# Antibody Fv designs against a Caloranaerobacter YmaF family protein

The starting design is an antibody Fv that sits mainly on loops of a YmaF family protein from Caloranaerobacter, whose sequence here may represent a single domain. No binding was measured, and every structure and outcome described comes from computational prediction.

Target sequence: MYPFIRTHIHRYKGKTSYNKGHLHEFRGITSEPIPLWRGHVHFYKGYTTINKKHNHYYMGFTSGPVKVPGGHVHYINGRTSYNKGHSHKYVDKTSKQKYRY

Starting design: VH: EVQLVESGGGLVQPGGSLRLSCAASGFTFSDYAMHWVRQAPGKGLEWIGEIDPDDGKTNVHEKFKDRFTISVDKAKNSAYLQMNSLRAEDTAVYYCTRPSNPKYYYLGLAVWGQGTLVTVSS VL: DIQLTQSPSSLSASVGDRVTITCRASESISKKGLNLLQWYQQKPGKAPKLLIYAASNLQSGVPSRFSGSGSGTDFTLTISSLQPEDFATYYCQQISKGYTFGQGTKLEIK

In silico complex, binder last:
């Protein structure tokens, strides 16, 4: 079976790629851990900020854990929904884990 | 150019031992889990195990834990499969393989070597 | 271990046909919408080639006539218009608990 994983979440914030002359910001928190055979991942979803009178939806699964001093982080990488005839790419790194009680 | 090359296959008698090598090039070796997969003649694919080159942790299928050991040498960008107490049913082509992305290990095994044949016969 | 059963074990089809291959897992291999199922193509004498990851995502460089779908225990690989170069053996793989391949589906072109 998988190793026990203490429940936690990660925060994230960042900017999408430029497309159609603009970008959007995004921020949120991940799900609790989804244990896999090798490590764990998190689900994330949300909406970007409004810019040019629209926003975009995004969702995905993080990378596995990336060791850093004092814990671990995850990468997020994906493409937003299409809206107003375009989408944006995003690549970012989460905060370190925030344990829950 | 990302490349994996297996070597060390050959003919061995039942009960014998053999060490296979997987030489990696064209990528940062320590970033990727390395896997071993085998295929007996005319049969399907069978996963053997994996190793994280960064910390040396392995996962080996229960079927092989007693006889097969996976290791790495980071200085040589190489992974190894040590096979002991070989049996006729271990006759197979042995592949090393790695995921497409170092951090997204659930994305599938995208880079494969050409395979090396091990024949266990008396 | 999680067992994967592919259907059919073999089939013959003509160029231009739509081909469907299924993979059934002995227990769910989906976690919170993440489908831990890959598809591979293997031609004789060659290493396997990754086609589809996470059930439905096309690997870079794979023709768009290949697609995957499914969740839970039931998964499907579809070739929308079979080409001569598509004859091969196809394997599904789960990565929910360890790594297990299905037994394979041999596709022959008439």
């Amino acid at each position: 079976m998988y190793p026990f994983i203490r429940t936690h979440i990660h925060r994230y914030k960042g900017k999408t790629s430029y497309n159609k002359g603009h970008l959007h910001e995004f921020r949120g928190i991940t799900s609790e851990p989804i244990p896999l055979w090798r490590g764990h991942v998190h689900f994330y979803k949300g909406y970007t900020t409004i810019n040019k009178k629209h926003n975009h939806y995004y969702m995905g699964f993080t990378s596995g854990p990336v060791k850093v001093p004092g814990g671990h982080v995850h990468y997020i990488n994906g493409r937003t929904s299409y809206n107003k005839g375009h989408s944006h790419k995003y690549v970012d790194k989460t905060s370190k884990q925030k344990y829950r009680y | 150019e990302v490349q994996l090359v297996e070597s060390g296959g050959g003919l061995v008698q039942p009960g014998g031992s053999l060490r296979l090598s997987c030489a990696a090039s064209g990528f940062t070796f320590s970033d990727y889990a390395m896997h071993w997969v085998r295929q007996a003649p005319g049969k399907g694919l069978e996963w053997i195990g994996e190793i994280d080159p960064d910390d040396g942790k392995t996962n080996v299928h229960e079927k092989f834990k007693d006889r097969f050991t996976i290791s790495v040498d980071k200085a040589k960008n190489s992974a190894y499969l040590q096979m002991n107490s070989l049996r006729a049913e271990d006759t197979a082509v042995y592949y090393c393989t790695r995921p497409s992305n170092p951090k997204y290990y659930y994305l599938g095994l995208a880079v494969w070597g050409q395979g090396t044949l091990v024949t266990v016969s008396s | 271990d999680i067992q994967l059963t592919q259907s059919p074990s073999s089939l013959s089809a003509s160029v231009g046909d739509r081909v469907t291959i299924t993979c059934r897992a002995s227990e769910s291999i989906s976690k919170k919408g993440l489908n831990l199922l890959q598809w591979y193509q293997q031609k004789p004498g060659k290493a396997p080639k990754l086609l589809i990851y996470a059930a439905s995502n096309l690997q870079s460089g794979v023709p768009s006539r290949f697609s995957g779908s499914g969740s839970g225990t039931d998964f499907t690989l579809t070739i929308s218009s079979l080409q001569p170069e598509d004859f091969a053996t196809y394997y599904c793989q789960q990565i929910s608990k360890g790594y297990t391949f299905g037994q394979g589906t041999k596709l022959e072109i008439k």

Numbering runs sequentially along each chain and follows no antibody scheme.

Heavy CDR-H3 lays Lys103, Tyr104, Tyr105 and Tyr106 across the target, from Leu36 and Arg38 to the Phe61–Val66 stretch and Tyr75. Heavy Glu50 forms a salt bridge with target Arg38. Light CDR-L1 meets target Tyr2, Ile34, Pro35, Leu36 and Phe61, while CDR-L3 reaches Tyr2 and Trp37. This design is the initial reference, and any design that improves on the reference replaces it.

## Around the target's Ile34–Arg38 loop

Light p.Lys31Leu with light p.Lys97Ile is predicted to be severely damaging. In the reference, Lys31 rests against target Tyr2 and Ile34 and hydrogen bonds to the Pro35 backbone, while Lys97 lies on Trp37. The new design cannot be placed reliably. Neither hydrophobic side chain can donate a hydrogen bond, which may matter at position 31, but the two effects cannot be separated.

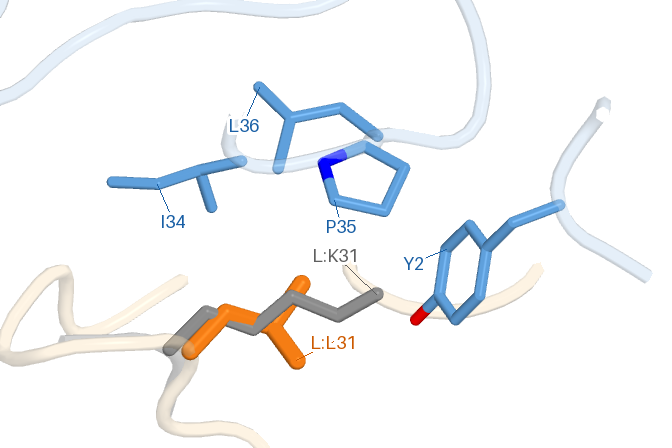
Light p.Lys31Leu beside target Tyr2, Ile34, Pro35 and Leu36, with the old side chain gray, the new one orange and target residues blue. In every panel, a dashed line is a polar contact in that particular model; only those that persist from model to model count as bonds in the text.

With heavy p.Glu50Tyr, heavy p.Tyr105Val and light p.Lys32Leu, predicted binding is far weaker. The design removes the acid that pairs with target Arg38, the ring that covers Leu36, Arg38 and Gly64, and a lysine touching Ile34. No dependable binding mode emerges. Disturbing two partners of Arg38 at once is a plausible cause.

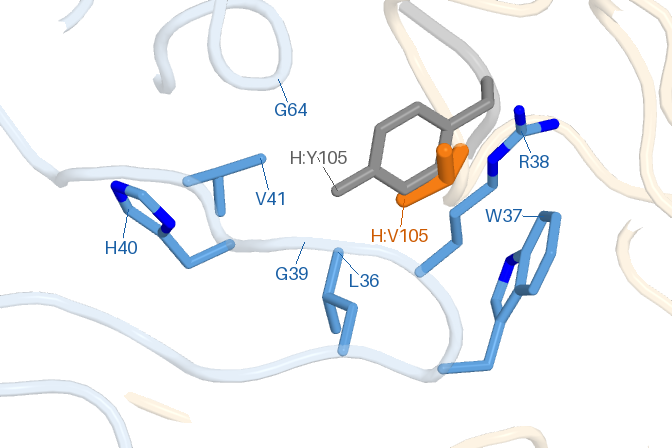
Heavy p.Tyr105Val with target Leu36, Trp37, Arg38, His40 and Gly64.

Computed binding goes down sharply with light p.Leu34Val and light p.Ser96Arg. Leu34 spans target Leu36 and Phe61, and Ser96 makes a backbone hydrogen bond to Tyr2. Valine may be too short, or arginine too bulky, but the modelled complex is too uncertain to tell.

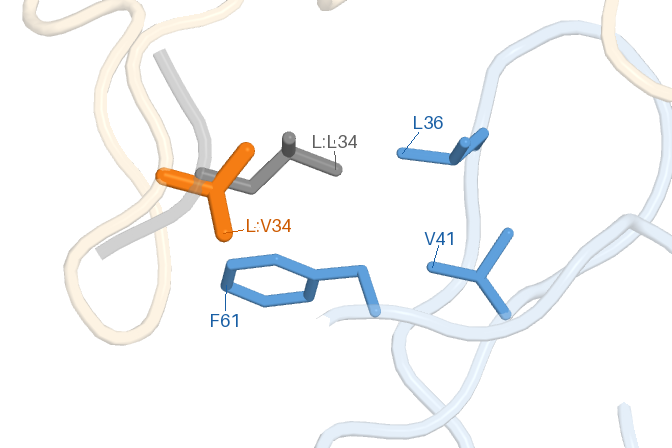
Light p.Leu34Val, overlaid on the earlier design's pose, with target Leu36, Val41 and Phe61.

## CDR-H3 and the target's Thr62–Asn77 surface

Heavy p.Tyr104Phe is predicted to be advantageous. Tyrosine lies against target Thr62, Ser63 and Tyr75 and hydrogen bonds to the Tyr75 backbone. Phenylalanine gives up that bond, keeps the packing and extends it to Ile76 and Asn77. Dropping the hydroxyl seems to let the ring settle more fully, outweighing the lost contacts of light Lys31 with target Ile34 and light Lys97 with Trp37. This design becomes the reference.

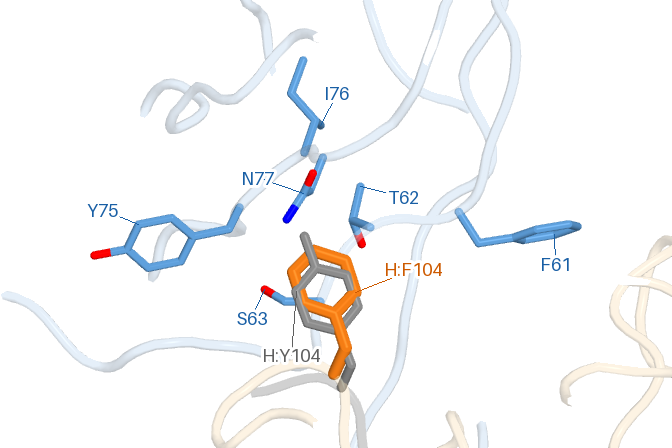
Heavy p.Tyr104Phe with target Thr62, Ser63, Tyr75, Ile76 and Asn77.

Predicted affinity falls when heavy p.Phe104Arg, light p.Lys32Arg and light p.Gly98Ser are combined. Of the surface that phenylalanine covers, Arg104 touches only target Ser63. Light Arg32 still meets Ile34, and Ser98 leans on Trp37, which glycine only grazes. A flexible, charged side chain probably substitutes poorly for the flat ring, although it is not tested alone.

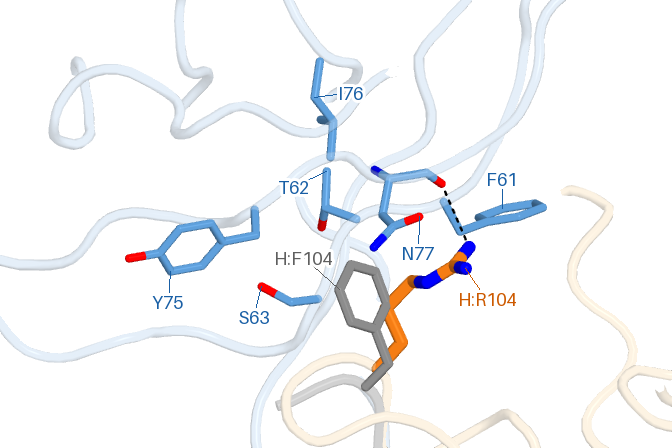
Heavy p.Phe104Arg with target Thr62, Ser63, Tyr75, Ile76 and Asn77.

## Beside target Trp37 and Phe61

Heavy p.Tyr105Ala together with light p.Gly33Asp makes predicted binding much weaker. Tyr105 covers target Leu36, Arg38 and Gly64 and hydrogen bonds to the Arg38 backbone, whereas alanine holds no consistent contact. Asp33, like glycine, only skims Phe61, and light Leu34 loses target Leu36. The missing ring is the likelier cause, though an acid beside a hydrophobic patch could contribute.

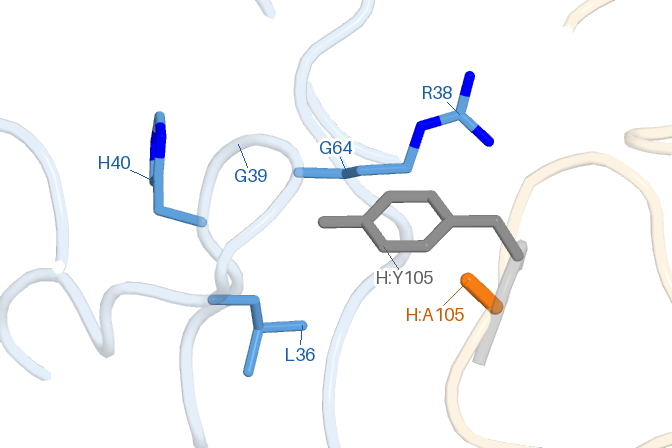
Heavy p.Tyr105Ala with target Leu36, Arg38, His40 and Gly64.

Heavy p.Asn59Val is predicted to be tolerated, leaving the outcome about the same. Both side chains rest against target Trp37, which suggests that a polar amide and a small hydrocarbon serve equally well here. The reference keeps asparagine.

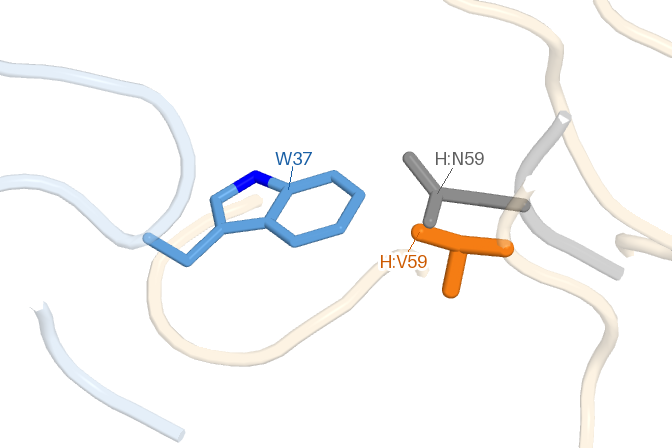
Heavy p.Asn59Val next to target Trp37.

With light p.Gly33Val, computed binding goes down. Valine reaches target Phe43 and Phe61, where glycine makes only marginal contact with Phe61, but neighbouring light Leu34 loses its hold on target Leu36. A branched side chain may distort a loop that relies on glycine's flexibility, so added contact need not help.

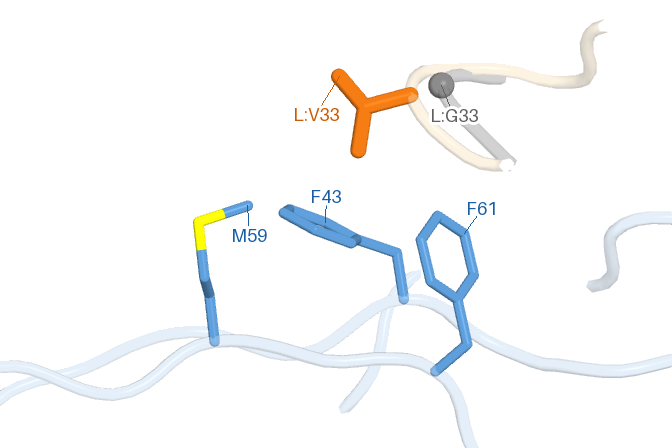
Light p.Gly33Val with target Phe43, Met59 and Phe61.

Pairing heavy p.Tyr106Trp with light p.Leu36Phe is predicted to be highly damaging. Both original residues touch target Leu36, and Tyr106 also meets Val41 and hydrogen bonds to the backbone of Phe61 and Thr62. The enlarged pair yields no trustworthy complex. Crowding around the same target leucine is a reasonable inference, though either substitution might be enough.

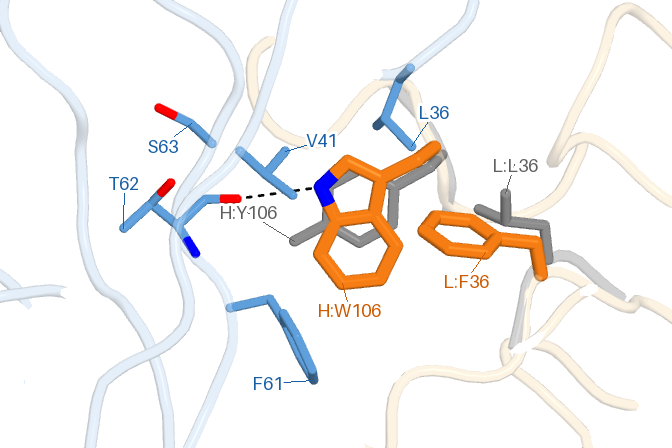
Heavy p.Tyr106Trp and light p.Leu36Phe with target Leu36, Val41, Phe61 and Thr62.

## The CDR-L1 edge and the CDR-H3 core

Predicted binding is weaker with light p.Lys31Tyr. Lysine hydrogen bonds to target Tyr2 and the Pro35 backbone, while tyrosine simply lies against Tyr2 and Ile34. Heavy Tyr105 also loses its bond to the Arg38 backbone. This edge appears to suit a flexible hydrogen bond donor better than a hydrophobic or aromatic group.

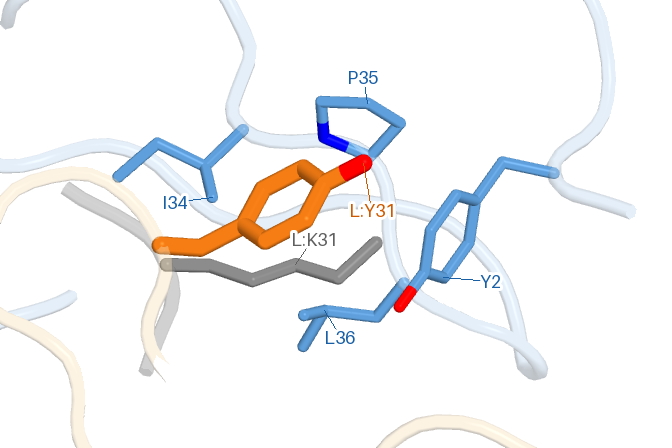
Light p.Lys31Tyr with target Tyr2, Ile34, Pro35 and Leu36.

For heavy p.Phe104Asn plus light p.Lys32Asn, predicted affinity falls. Asn104 retains target Ser63 but lets go of Thr62, Tyr75, Ile76 and Asn77, while light Asn32 preserves the contact with Ile34. The retreat resembles that of arginine and again suggests that position 104 needs a ring.

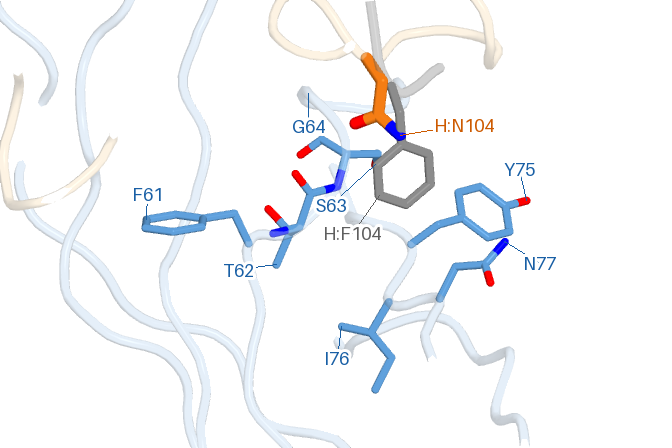
Heavy p.Phe104Asn with target Thr62, Ser63, Tyr75, Ile76 and Asn77.

Heavy p.Tyr106Leu alone causes a large fall in predicted affinity. Leucine still touches target Leu36, but loses Val41 and the hydrogen bonds to the Phe61 and Thr62 backbone. Heavy Phe104 also slips off Ile76. Hydrophobicity alone seems insufficient, although this design cannot distinguish loss of the ring from loss of the hydroxyl.

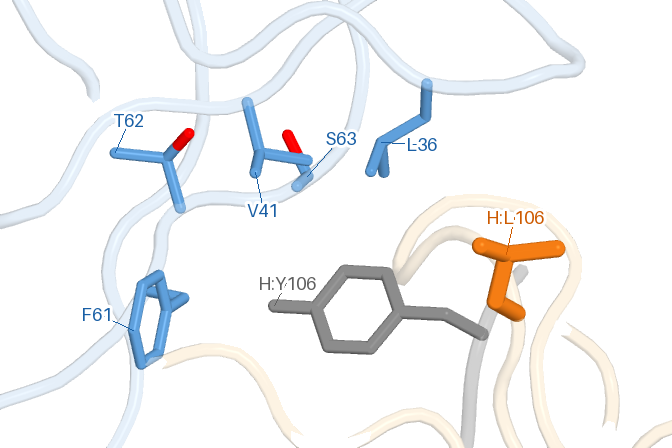
Heavy p.Tyr106Leu with target Leu36, Val41, Phe61 and Thr62.

The combination of heavy p.Phe104Tyr and light p.Ser96Ala is predicted to be damaging. The restored tyrosine hydrogen bonds to the backbone of target Tyr75 and Asn77 but misses Ile76. Ala96 keeps the bond to Tyr2, which uses the binder's backbone. The result agrees with the earlier preference for phenylalanine, despite tyrosine's extra hydrogen bonding.

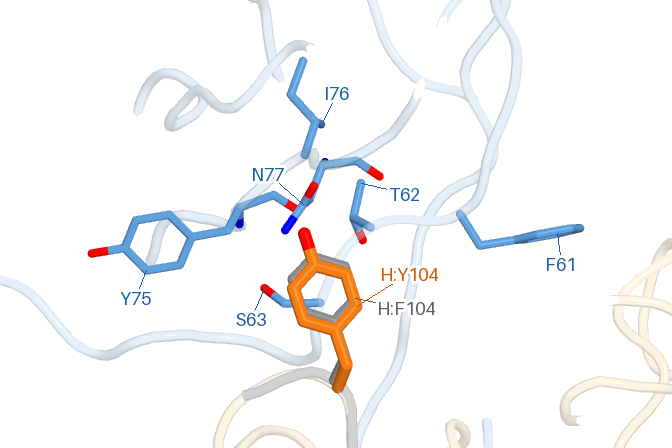
Heavy p.Phe104Tyr with target Thr62, Ser63, Tyr75, Ile76 and Asn77.

## The Arg38 and Val66 flanks, CDR-L3 and CDR-H3

Predicted affinity rises with heavy p.Ala33Tyr and heavy p.Lys103Tyr. Alanine scarcely reaches target Arg38, whereas Tyr33 lies against it and forms a hydrogen bond. Tyr103 keeps lysine's contacts with Val66 and Tyr75 and its backbone bond to Gly64. An aromatic face suits arginine's guanidinium group, and a ring may also fit well over Val66 and Tyr75, so either could contribute. Both substitutions enter the reference.

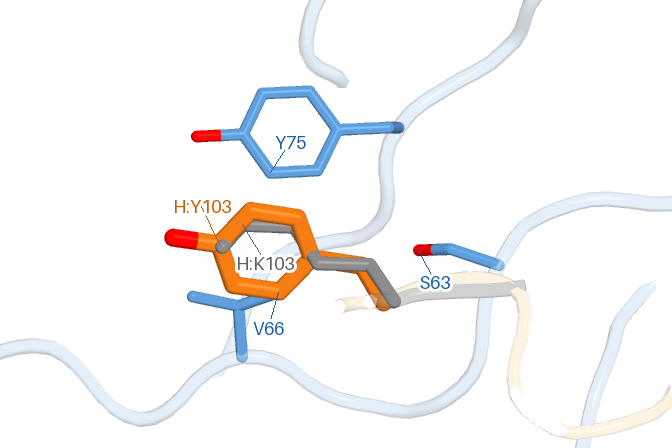
Heavy p.Lys103Tyr with target Ser63, Val66 and Tyr75.

Computed binding goes up with heavy p.Leu107Val, light p.Ile95Asn and light p.Ser96Ala. Position 107 has no lasting target contact in either form, and position 95 remains at the fringe of Trp37. Ala96 makes the backbone bond to Tyr2, which serine forms in earlier models but not in this reference. Heavy Tyr105 gains target Trp37 while losing Gly64 and its Arg38 backbone bond. Heavy Tyr106 gains packing against Phe61, and heavy Phe104 loses Ile76. These mixed shifts do not clearly explain the gain, which may come from how the loops are supported. The reference takes all three substitutions.

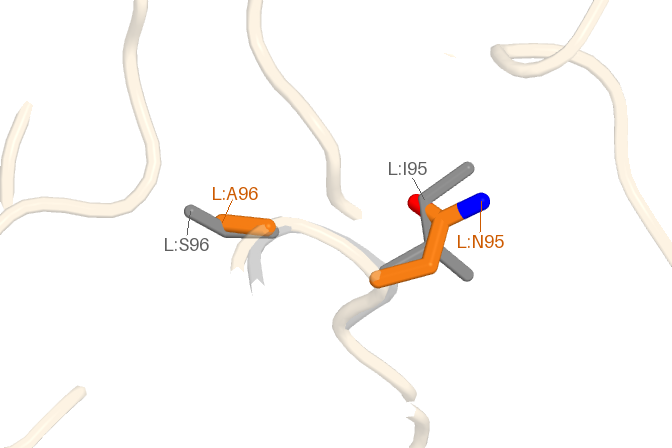
Light p.Ser96Ala and light p.Ile95Asn, with no target residue near enough to be drawn.

Heavy p.Phe104Asp with light p.Gly98Pro gives weaker predicted binding. Aspartate keeps only target Ser63, as arginine and asparagine do. Pro98 rests on Trp37, heavy Asp55 gains a salt bridge with target Lys67, and heavy Asn101 bonds to Asn77. These apparently fail to offset the missing ring and the packing lost by heavy Tyr33 on Arg38 and heavy Tyr105 on Trp37.

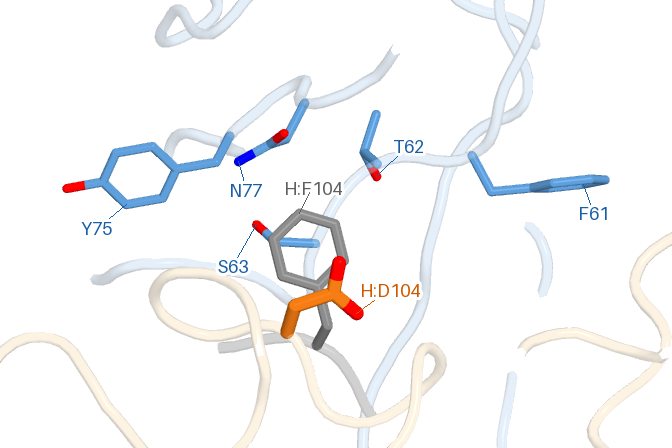
Heavy p.Phe104Asp with target Thr62, Ser63, Tyr75 and Asn77.

Heavy p.Tyr106Phe is predicted to be tolerated, with essentially no change. Phenylalanine stays against target Phe61 but cannot make tyrosine's hydrogen bond to its backbone. Set beside the leucine result, obtained on an earlier reference, this suggests that the ring matters more than the hydroxyl. The reference retains tyrosine.

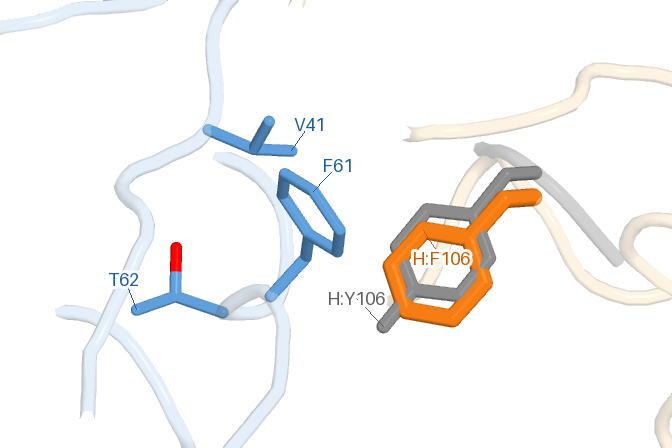
Heavy p.Tyr106Phe with target Val41, Phe61 and Thr62.

## The resulting interface

The best design overall carries heavy p.Ala33Tyr, p.Lys103Tyr, p.Tyr104Phe and p.Leu107Val, with light p.Ile95Asn and p.Ser96Ala. Its predicted binding is far stronger than that of the starting design, and its interface is modelled with confidence.

Final design: VH: EVQLVESGGGLVQPGGSLRLSCAASGFTFSDYYMHWVRQAPGKGLEWIGEIDPDDGKTNVHEKFKDRFTISVDKAKNSAYLQMNSLRAEDTAVYYCTRPSNPYFYYVGLAVWGQGTLVTVSS VL: DIQLTQSPSSLSASVGDRVTITCRASESISKKGLNLLQWYQQKPGKAPKLLIYAASNLQSGVPSRFSGSGSGTDFTLTISSLQPEDFATYYCQQNAKGYTFGQGTKLEIK

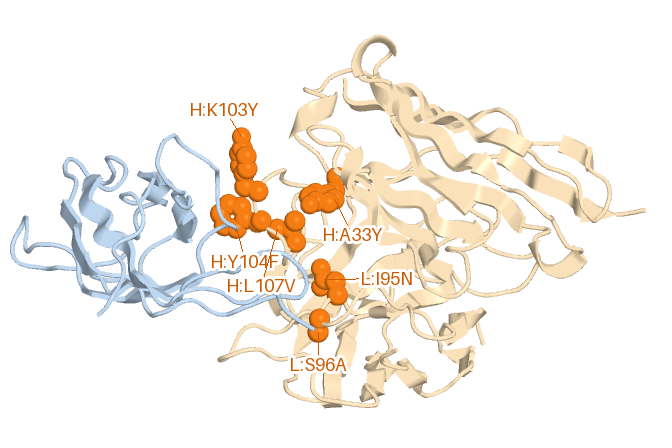
The whole final complex, with the target pale blue, the binder pale orange and side chains that differ from the start as orange spheres.

The predictions favor an aromatic CDR-H3. Heavy position 104 does best as phenylalanine, spread across target Thr62, Ser63, Tyr75 and Asn77. Position 105 favors tyrosine over the Leu36–Arg38 loop, and position 106 accepts tyrosine or phenylalanine against Phe61. Heavy Tyr103 over Val66 and Tyr75, and heavy Tyr33 joining Glu50 at Arg38, are favored as a pair.

On the light chain, the predictions favor Lys31 as a donor near target Tyr2, glycine at 33 and Leu34 bridging target Leu36 and Phe61. Light Ala96 can bond to Tyr2 through its backbone, while light Tyr99 and heavy Asn59 flank Trp37. Heavy Val107, light Asn95 and light Ala96 are supported only as a group.

The predictions argue against leucine at heavy 106, tyrosine at light 31 and valine at light 33. Designs with charged or small polar residues at heavy 104, small side chains at heavy 105, or added bulk at both heavy 106 and light 36 also fare poorly, though each involves more than one substitution. Well-fitted rings appear to count for more on this surface than additional hydrogen bonds.